The target is the bacterial putative regulatory protein E3J42_01890.

Target sequence: MSTELVHVGFGNIVAINKVVAVVLPGSAPIKRMMQAGKSKELLVDLTSGRKPKAVLVMDSGHIVLVAIGPETIAGRLAASRRIEAKKA

Starting minibinder: SEDVYEEFLLAFLDLAEALGVNVRGEGEVSAEELKRVLASLSPEKRRRVKRVFRRMVKEDPEFSEIYFVPRKNGAVNFVRESMREVLEEEQ

This is the structural model for those sequences.
Amino acid sequence: MSTELVHVGFGNIVAINKVVAVVLPGSAPIKRMMQAGKSKELLVDLTSGRKPKAVLVMDSGHIVLVAIGPETIAGRLAASRRIEAKKA
Amino acid sequence: SEDVYEEFLLAFLDLAEALGVNVRGEGEVSAEELKRVLASLSPEKRRRVKRVFRRMVKEDPEFSEIYFVPRKNGAVNFVRESMREVLEEEQ
Repeated sequence: MSTELVHVGFGNIVAINKVVAVVLPGSAPIKRMMQAGKSKELLVDLTSGRKPKAVLVMDSGHIVLVAIGPETIAGRLAASRRIEAKKA
Repeated sequence: SEDVYEEFLLAFLDLAEALGVNVRGEGEVSAEELKRVLASLSPEKRRRVKRVFRRMVKEDPEFSEIYFVPRKNGAVNFVRESMREVLEEEQ
């Protein structure tokens, strides 16, 4: 299984083929999921101290906070997926 | 106490997998497509997905959208008002 990498800001890189979902960080249910993930040591903060703009749900069970918006990330994921599909 | 984290995570994983099997193409998932996706889940998985997402819709009155990255269909799908529509059609 090949690993596809995507920049998510501030020099951080995420394996795109491990991302299950991208959500907004502001809703009460997502905040509770984030707090529970932090308590389990599964929260990865890649915001470099900036306000979180998106939350990535990973197939490993990790939750990754990033400081770029969900539409931007989704667009990068879609573009990477199209490139990988052409190589098949 | 029950682990809300696992319940949410499993719902996201199961829905993403079902989207990859049942939806072709990129972009927004319609209410009709979402009904088909939910129907494709086992009864236990379907109940969990519905329970989790009803809670999300109820507790976030400004629910916007969730982007899913299914492994099998080579696309990014998103769900917004179609989720609210499908979950409210229980009557």

Every structure and every effect on binding described here comes from computation rather than experiment.

Q: With the starting binder as our template, what happens if we make the loop changes Y67V and V69I?

A: The mutant is predicted to weaken binding. Both positions keep their backbone hydrogen bonds to the target, but valine loses the tyrosine's contacts with target P70, E71 and A74, while I69 trades packing against target V20 for L77. The missing ring is a plausible cause, though neither change is tested alone.

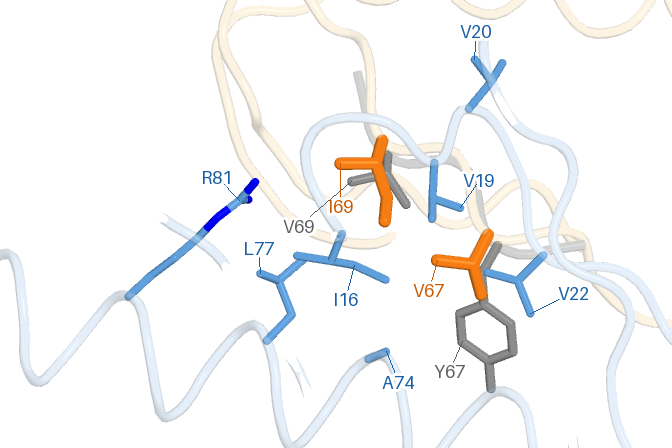
Y67V and V69I near target V20, V22, A74 and L77, with old side chains gray, new ones orange and target residues blue. Only one of the repeated predictions is pictured each time, with dashes for its possible hydrogen bonds; the discussion ignores those that don't recur across predictions.

Q: What about F8V and L9N, in the binder's first helix?

A: Together they are predicted to diminish binding greatly. In the template, F8 rests against target P29 and M33, and L9 against target G61. The mutant has no reliable bound structure, so we can only infer that a small valine and a polar asparagine cover this surface poorly.

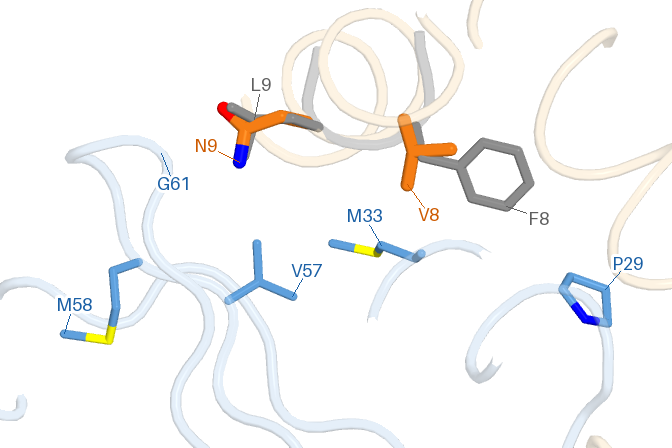
F8V and L9N beside target P29, M33 and G61.

Q: Suppose that helix takes F8R and F12M instead?

A: Binding is predicted to weaken sharply, and the binder cannot be placed with confidence. The template's F12 lies on target V23, M33 and V57, next to the patch under F8. Removing both rings and bringing a charge to this greasy surface is probably costly.

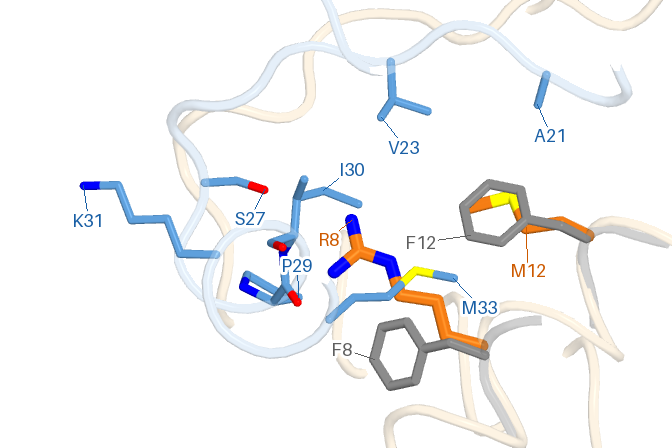
F8R and F12M, laid onto the template's pose, near target V23, P29 and M33.

Q: How does the binder fare with L9G in the first helix and M56S in the third?

A: This pair is predicted to weaken binding severely. M56 ordinarily covers target P29 and I30, which a short, polar serine would struggle to do. Glycine removes the side chain that meets target G61 and may also loosen the helix. Without a trustworthy model of the complex, both explanations are conjecture.

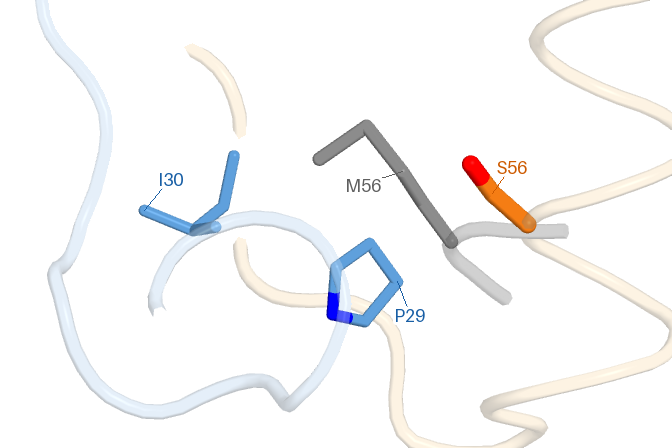
M56S beside target P29 and I30.

Q: What follows from replacing two charged loop residues, with E26S and R71M?

A: These changes are predicted to diminish binding. S26 loses the salt bridge to target R82. M71 gives up the salt bridge to target D59 and the backbone hydrogen bond to target R81, which it now only grazes. Either loss might account for the result.

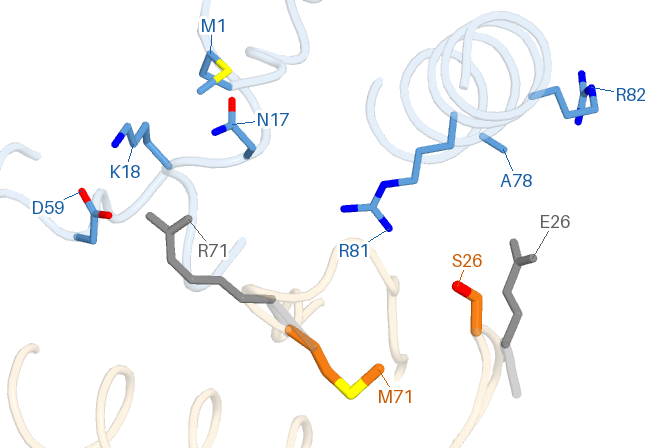
E26S and R71M with target D59, R81 and R82.

Q: What if we combine Y5K in the first helix with E59V in the third?

A: Predicted binding diminishes steeply, with no dependable placement of the mutant. The template's Y5 nestles among target M33, A36, G37, K40, L42 and I63 and hydrogen-bonds to the backbone of target G61. Lysine there might repel target K40, and valine cannot keep E59's salt bridge to target R32.

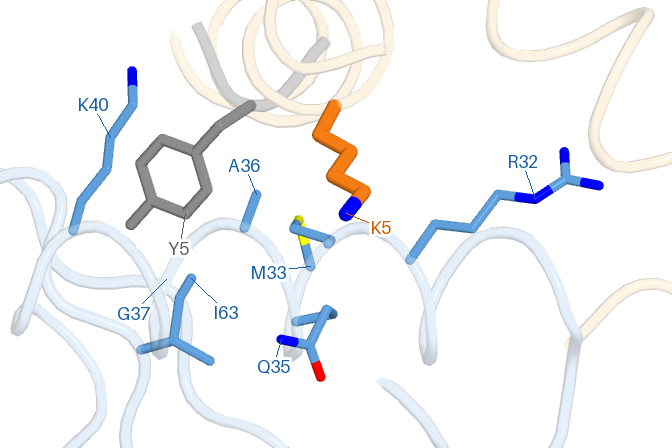
Y5K among target M33, A36, K40 and I63.

Q: And E59L, together with D60N in the loop just after it?

A: The mutant is predicted to weaken binding markedly. Its position on the target is uncertain, but the original acids touch target P29 and S27, with E59 also pairing with target R32. Removing two negative charges near that arginine may be the problem.

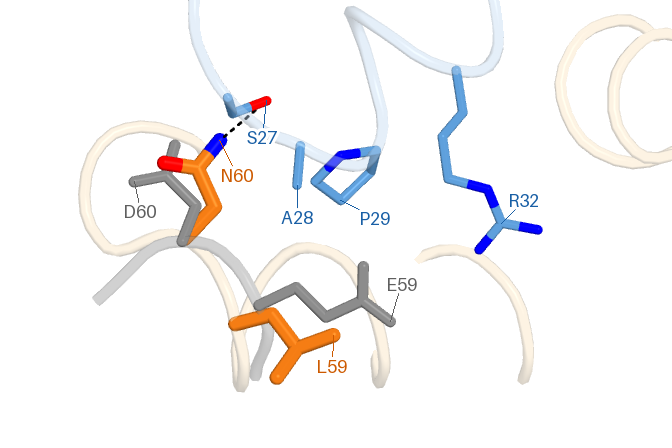
E59L and D60N near target S27, P29 and R32.

Q: Further along that loop, what do I66R and Y67F do?

A: They are predicted to diminish binding. Position 66 shifts from target V23 to L24. F67 only brushes target A21 and V22, losing the backbone hydrogen bond and the tyrosine's packing, and binder F68 leaves target A21. The loop appears to sit less snugly along the target's strand.

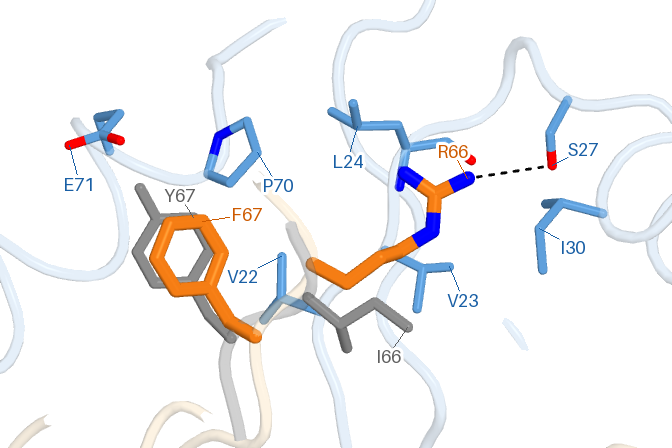
I66R and Y67F near target V22, V23, L24 and P70.

Q: What should we expect from E59Q with R71I?

A: Binding is predicted to stay about the same, and the template is kept. Q59 still touches target P29 and replaces the salt bridge to target R32 with a hydrogen bond, while I71 makes no lasting contact. This suggests that a neutral polar partner can satisfy target R32, and that binder R71's salt bridge is dispensable.

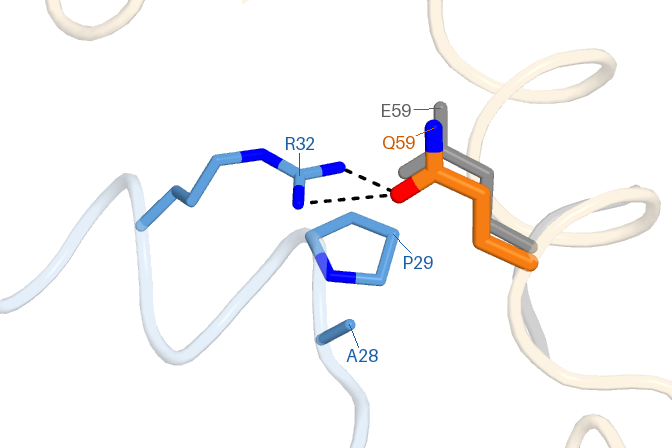
E59Q beside target A28, P29 and R32.

Q: How about Y5L with R71H?

A: This combination is predicted to weaken binding greatly, and yields no convincing bound arrangement. Since the previous mutant tolerates losing R71, suspicion falls on position 5, where leucine has neither tyrosine's broad ring nor its hydrogen-bonding hydroxyl.

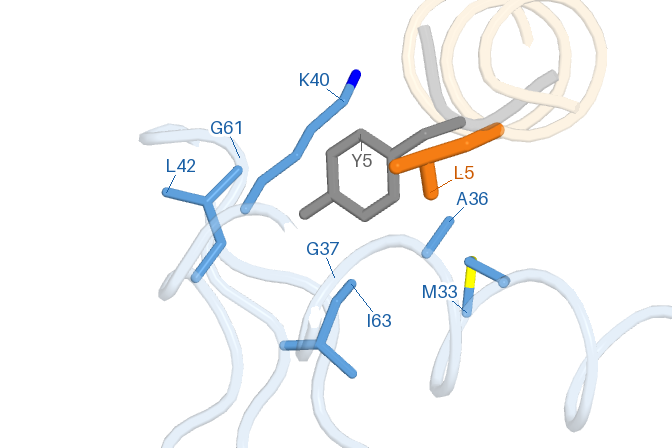
Y5L among target M33, L42, G61 and I63.

Q: What if Y5Q is paired with the loop change A75W?

A: Predicted binding is essentially unchanged, so neither change is adopted. Q5 covers less surface than tyrosine, but keeps the hydrogen bond to target G61 and adds one to target K40. Where A75 hardly reached the target, W75 lies against target V22, P70, I73 and A74. A gain there may offset a loss at position 5.

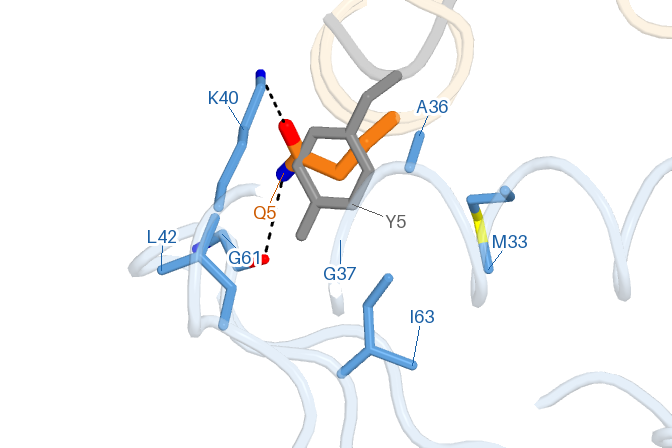
Y5Q near target A36, G37, K40 and G61.

Q: What comes of M56F in the third helix with V69I in the loop?

A: The pair is predicted to strengthen binding, and this mutant becomes the template. F56 covers target P29 and I30 as methionine did, perhaps more closely, since flat rings stack well on proline. I69 keeps its backbone hydrogen bond to target V20, while its packing moves from target V19 and V20 to L77. V69I also appears in the first mutant, so it guarantees no gain, and we cannot divide the credit.

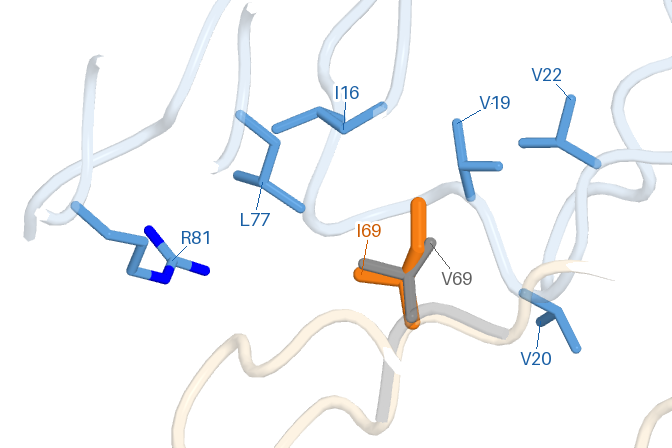
V69I near target V19, V20 and L77.

Q: On this template, what is the effect of F12L with the reversal F56M?

A: Binding is predicted to diminish. F12 spans target A21, V23 and V57, whereas leucine reaches only the last, and the restored methionine merely skims target P29 and I30. Both sites seem better filled by a ring.

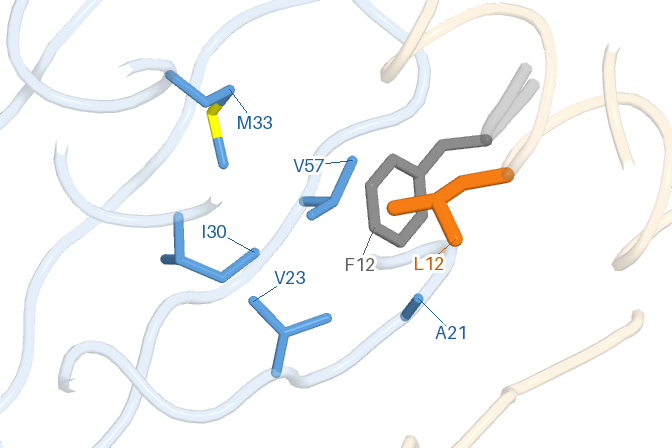
F12L beside target A21, V23 and V57.

Q: Suppose L9G is combined with the loop change V76W?

A: That is predicted to weaken binding drastically. G9 no longer meets target G61, W76 finds no stable partner where valine grazed target A74, and binder Y67 loses that alanine too. These modest losses hardly explain so large an effect; glycine may be destabilizing the first helix.

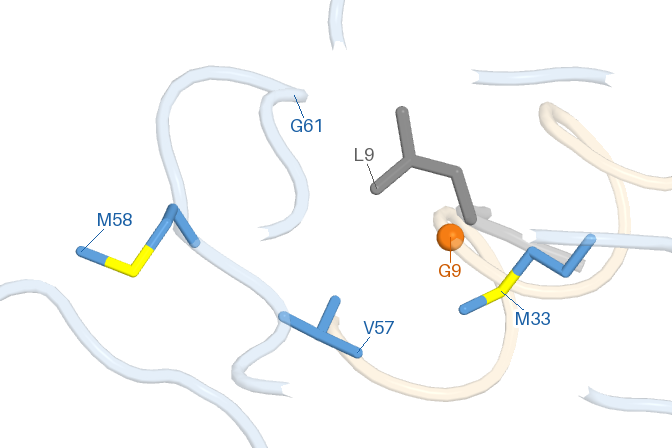
L9G near target M33, V57 and G61.

Q: Where do E59D and Y67V leave us?

A: They are predicted to diminish binding. The shorter acid retains its contacts with target P29 and R32. V67 stays against target V22 but loses target P70 and A74, and new contacts between binder E65 and target L24 evidently do not compensate. As in the first mutant, the lost tyrosine is the likelier cause.

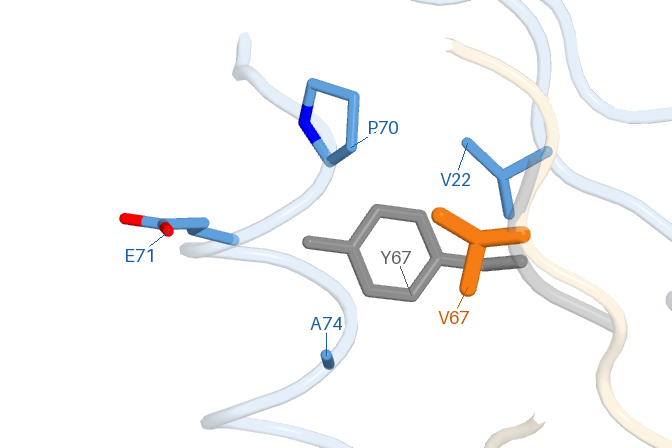
Y67V with target V22, P70, E71 and A74.

Q: Back in the first helix, what about F8W and A16S?

A: The mutant is predicted to weaken binding. W8 leaves target P29 and reaches target I30, V57 and I63, while S16 gains a hydrogen bond to the backbone of target V20. Meanwhile, binder Y5 loses target I63 and binder F12 loses target V57. The larger ring seems to win its contacts at its neighbours' expense.

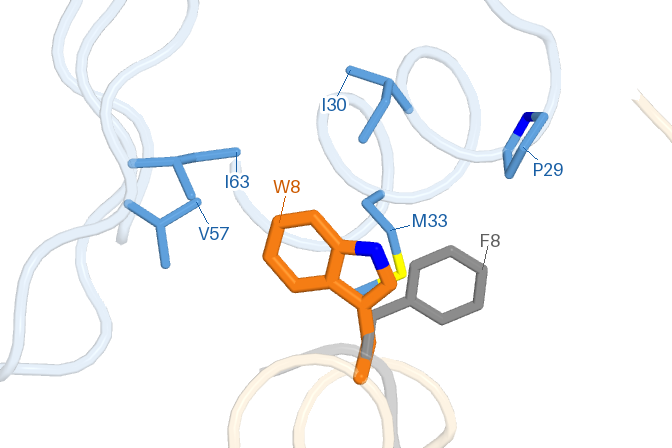
F8W among target P29, I30, M33, V57 and I63.

Q: What happens with R55Q in the third helix and K72E in the loop?

A: These changes are predicted to boost binding, and both enter the template. R55 held a positive charge close to target R32; glutamine instead hydrogen-bonds to that arginine and leans on target P29. E72 lightly touches target R81, where lysine had no consistent contact, and binder Y5 gains a hydrogen bond to the backbone of target I63. Relief of charge repulsion is a reasonable explanation, although the changes are not separated.

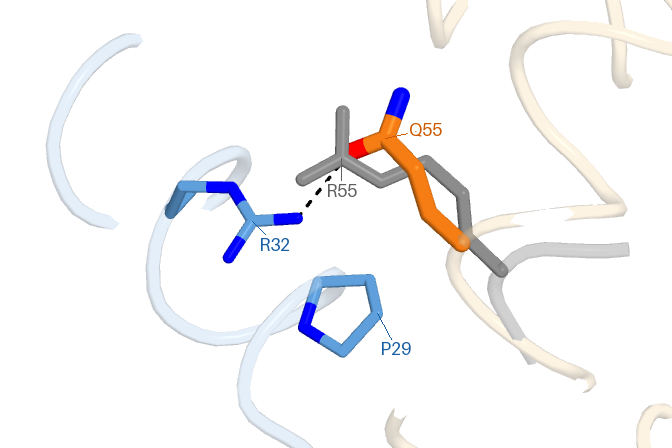
R55Q beside target P29 and R32.

Q: How does this template respond to F12I and D60N?

A: Binding is predicted to weaken sharply. N60 touches target S27 as aspartate did, but I12 retains only target V57, abandoning target A21, V23 and M33. That echoes F12L and points to the missing ring, though both mutants carrying D60N also fare badly.

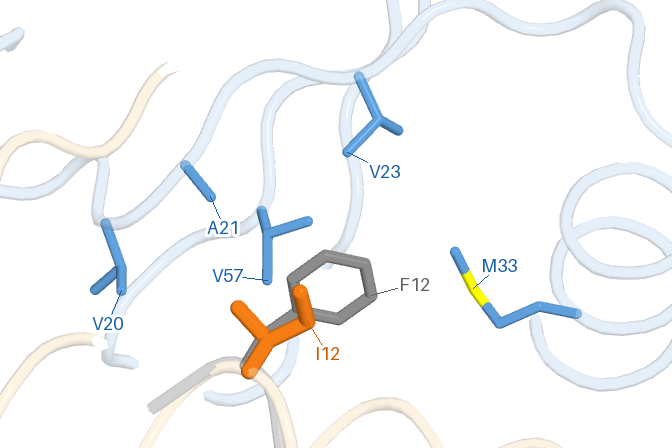
F12I near target A21, V23, M33 and V57.

Q: And what of F8Q with V76M?

A: The pair is predicted to diminish binding. Q8 still touches target M33 but swaps packing on target P29 for a hydrogen bond to its backbone. M76 settles more fully on target A74, while binder Y5 loses its hydrogen bond to target I63. A polar contact is apparently a poor substitute for the phenyl ring.

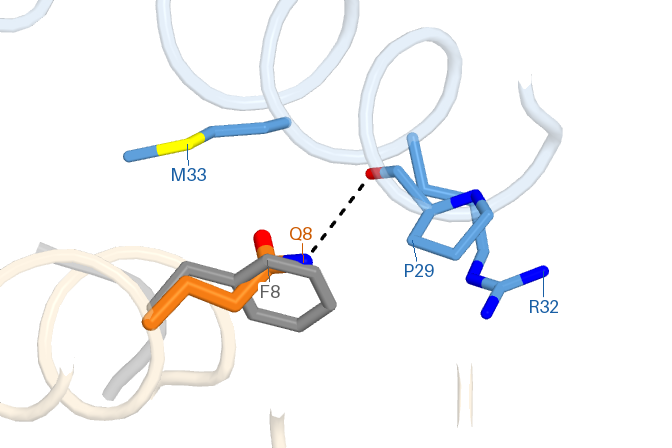
F8Q beside target P29, R32 and M33.

The best design overall carries R55Q, M56F, V69I and K72E. Together they are predicted to strengthen binding greatly over the start, with a confidently modelled interface.

Final sequence: SEDVYEEFLLAFLDLAEALGVNVRGEGEVSAEELKRVLASLSPEKRRRVKRVFRQFVKEDPEFSEIYFIPRENGAVNFVRESMREVLEEEQ

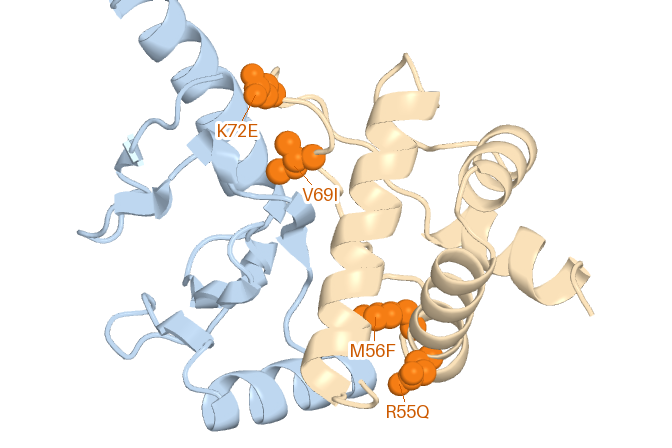
The final complex, with the target pale blue, the binder pale orange and the side chains that differ from the start as orange spheres.

So what does this target want? The predictions favor aromatic binder residues over its hydrophobic face: Y5, which also hydrogen-bonds to the target backbone, F8 on target P29 and M33, F12 across target A21, V23, M33 and V57, and F56 on target P29 and I30. Leucine suits binder position 9. Near target R32, they favor glutamine at 55 and an acid or amide at 59. The binder's loop is best modelled with its backbone paired to target V20 and V22, with tyrosine at 67 and a branched hydrophobic residue at 69.

Because the changes come in pairs, the warnings are inferences. The predictions argue against smaller or polar side chains at binder positions 8 and 12, tryptophan at 8, glycine or asparagine at 9, lysine or leucine at 5, asparagine at 60, and a positive charge facing target R32.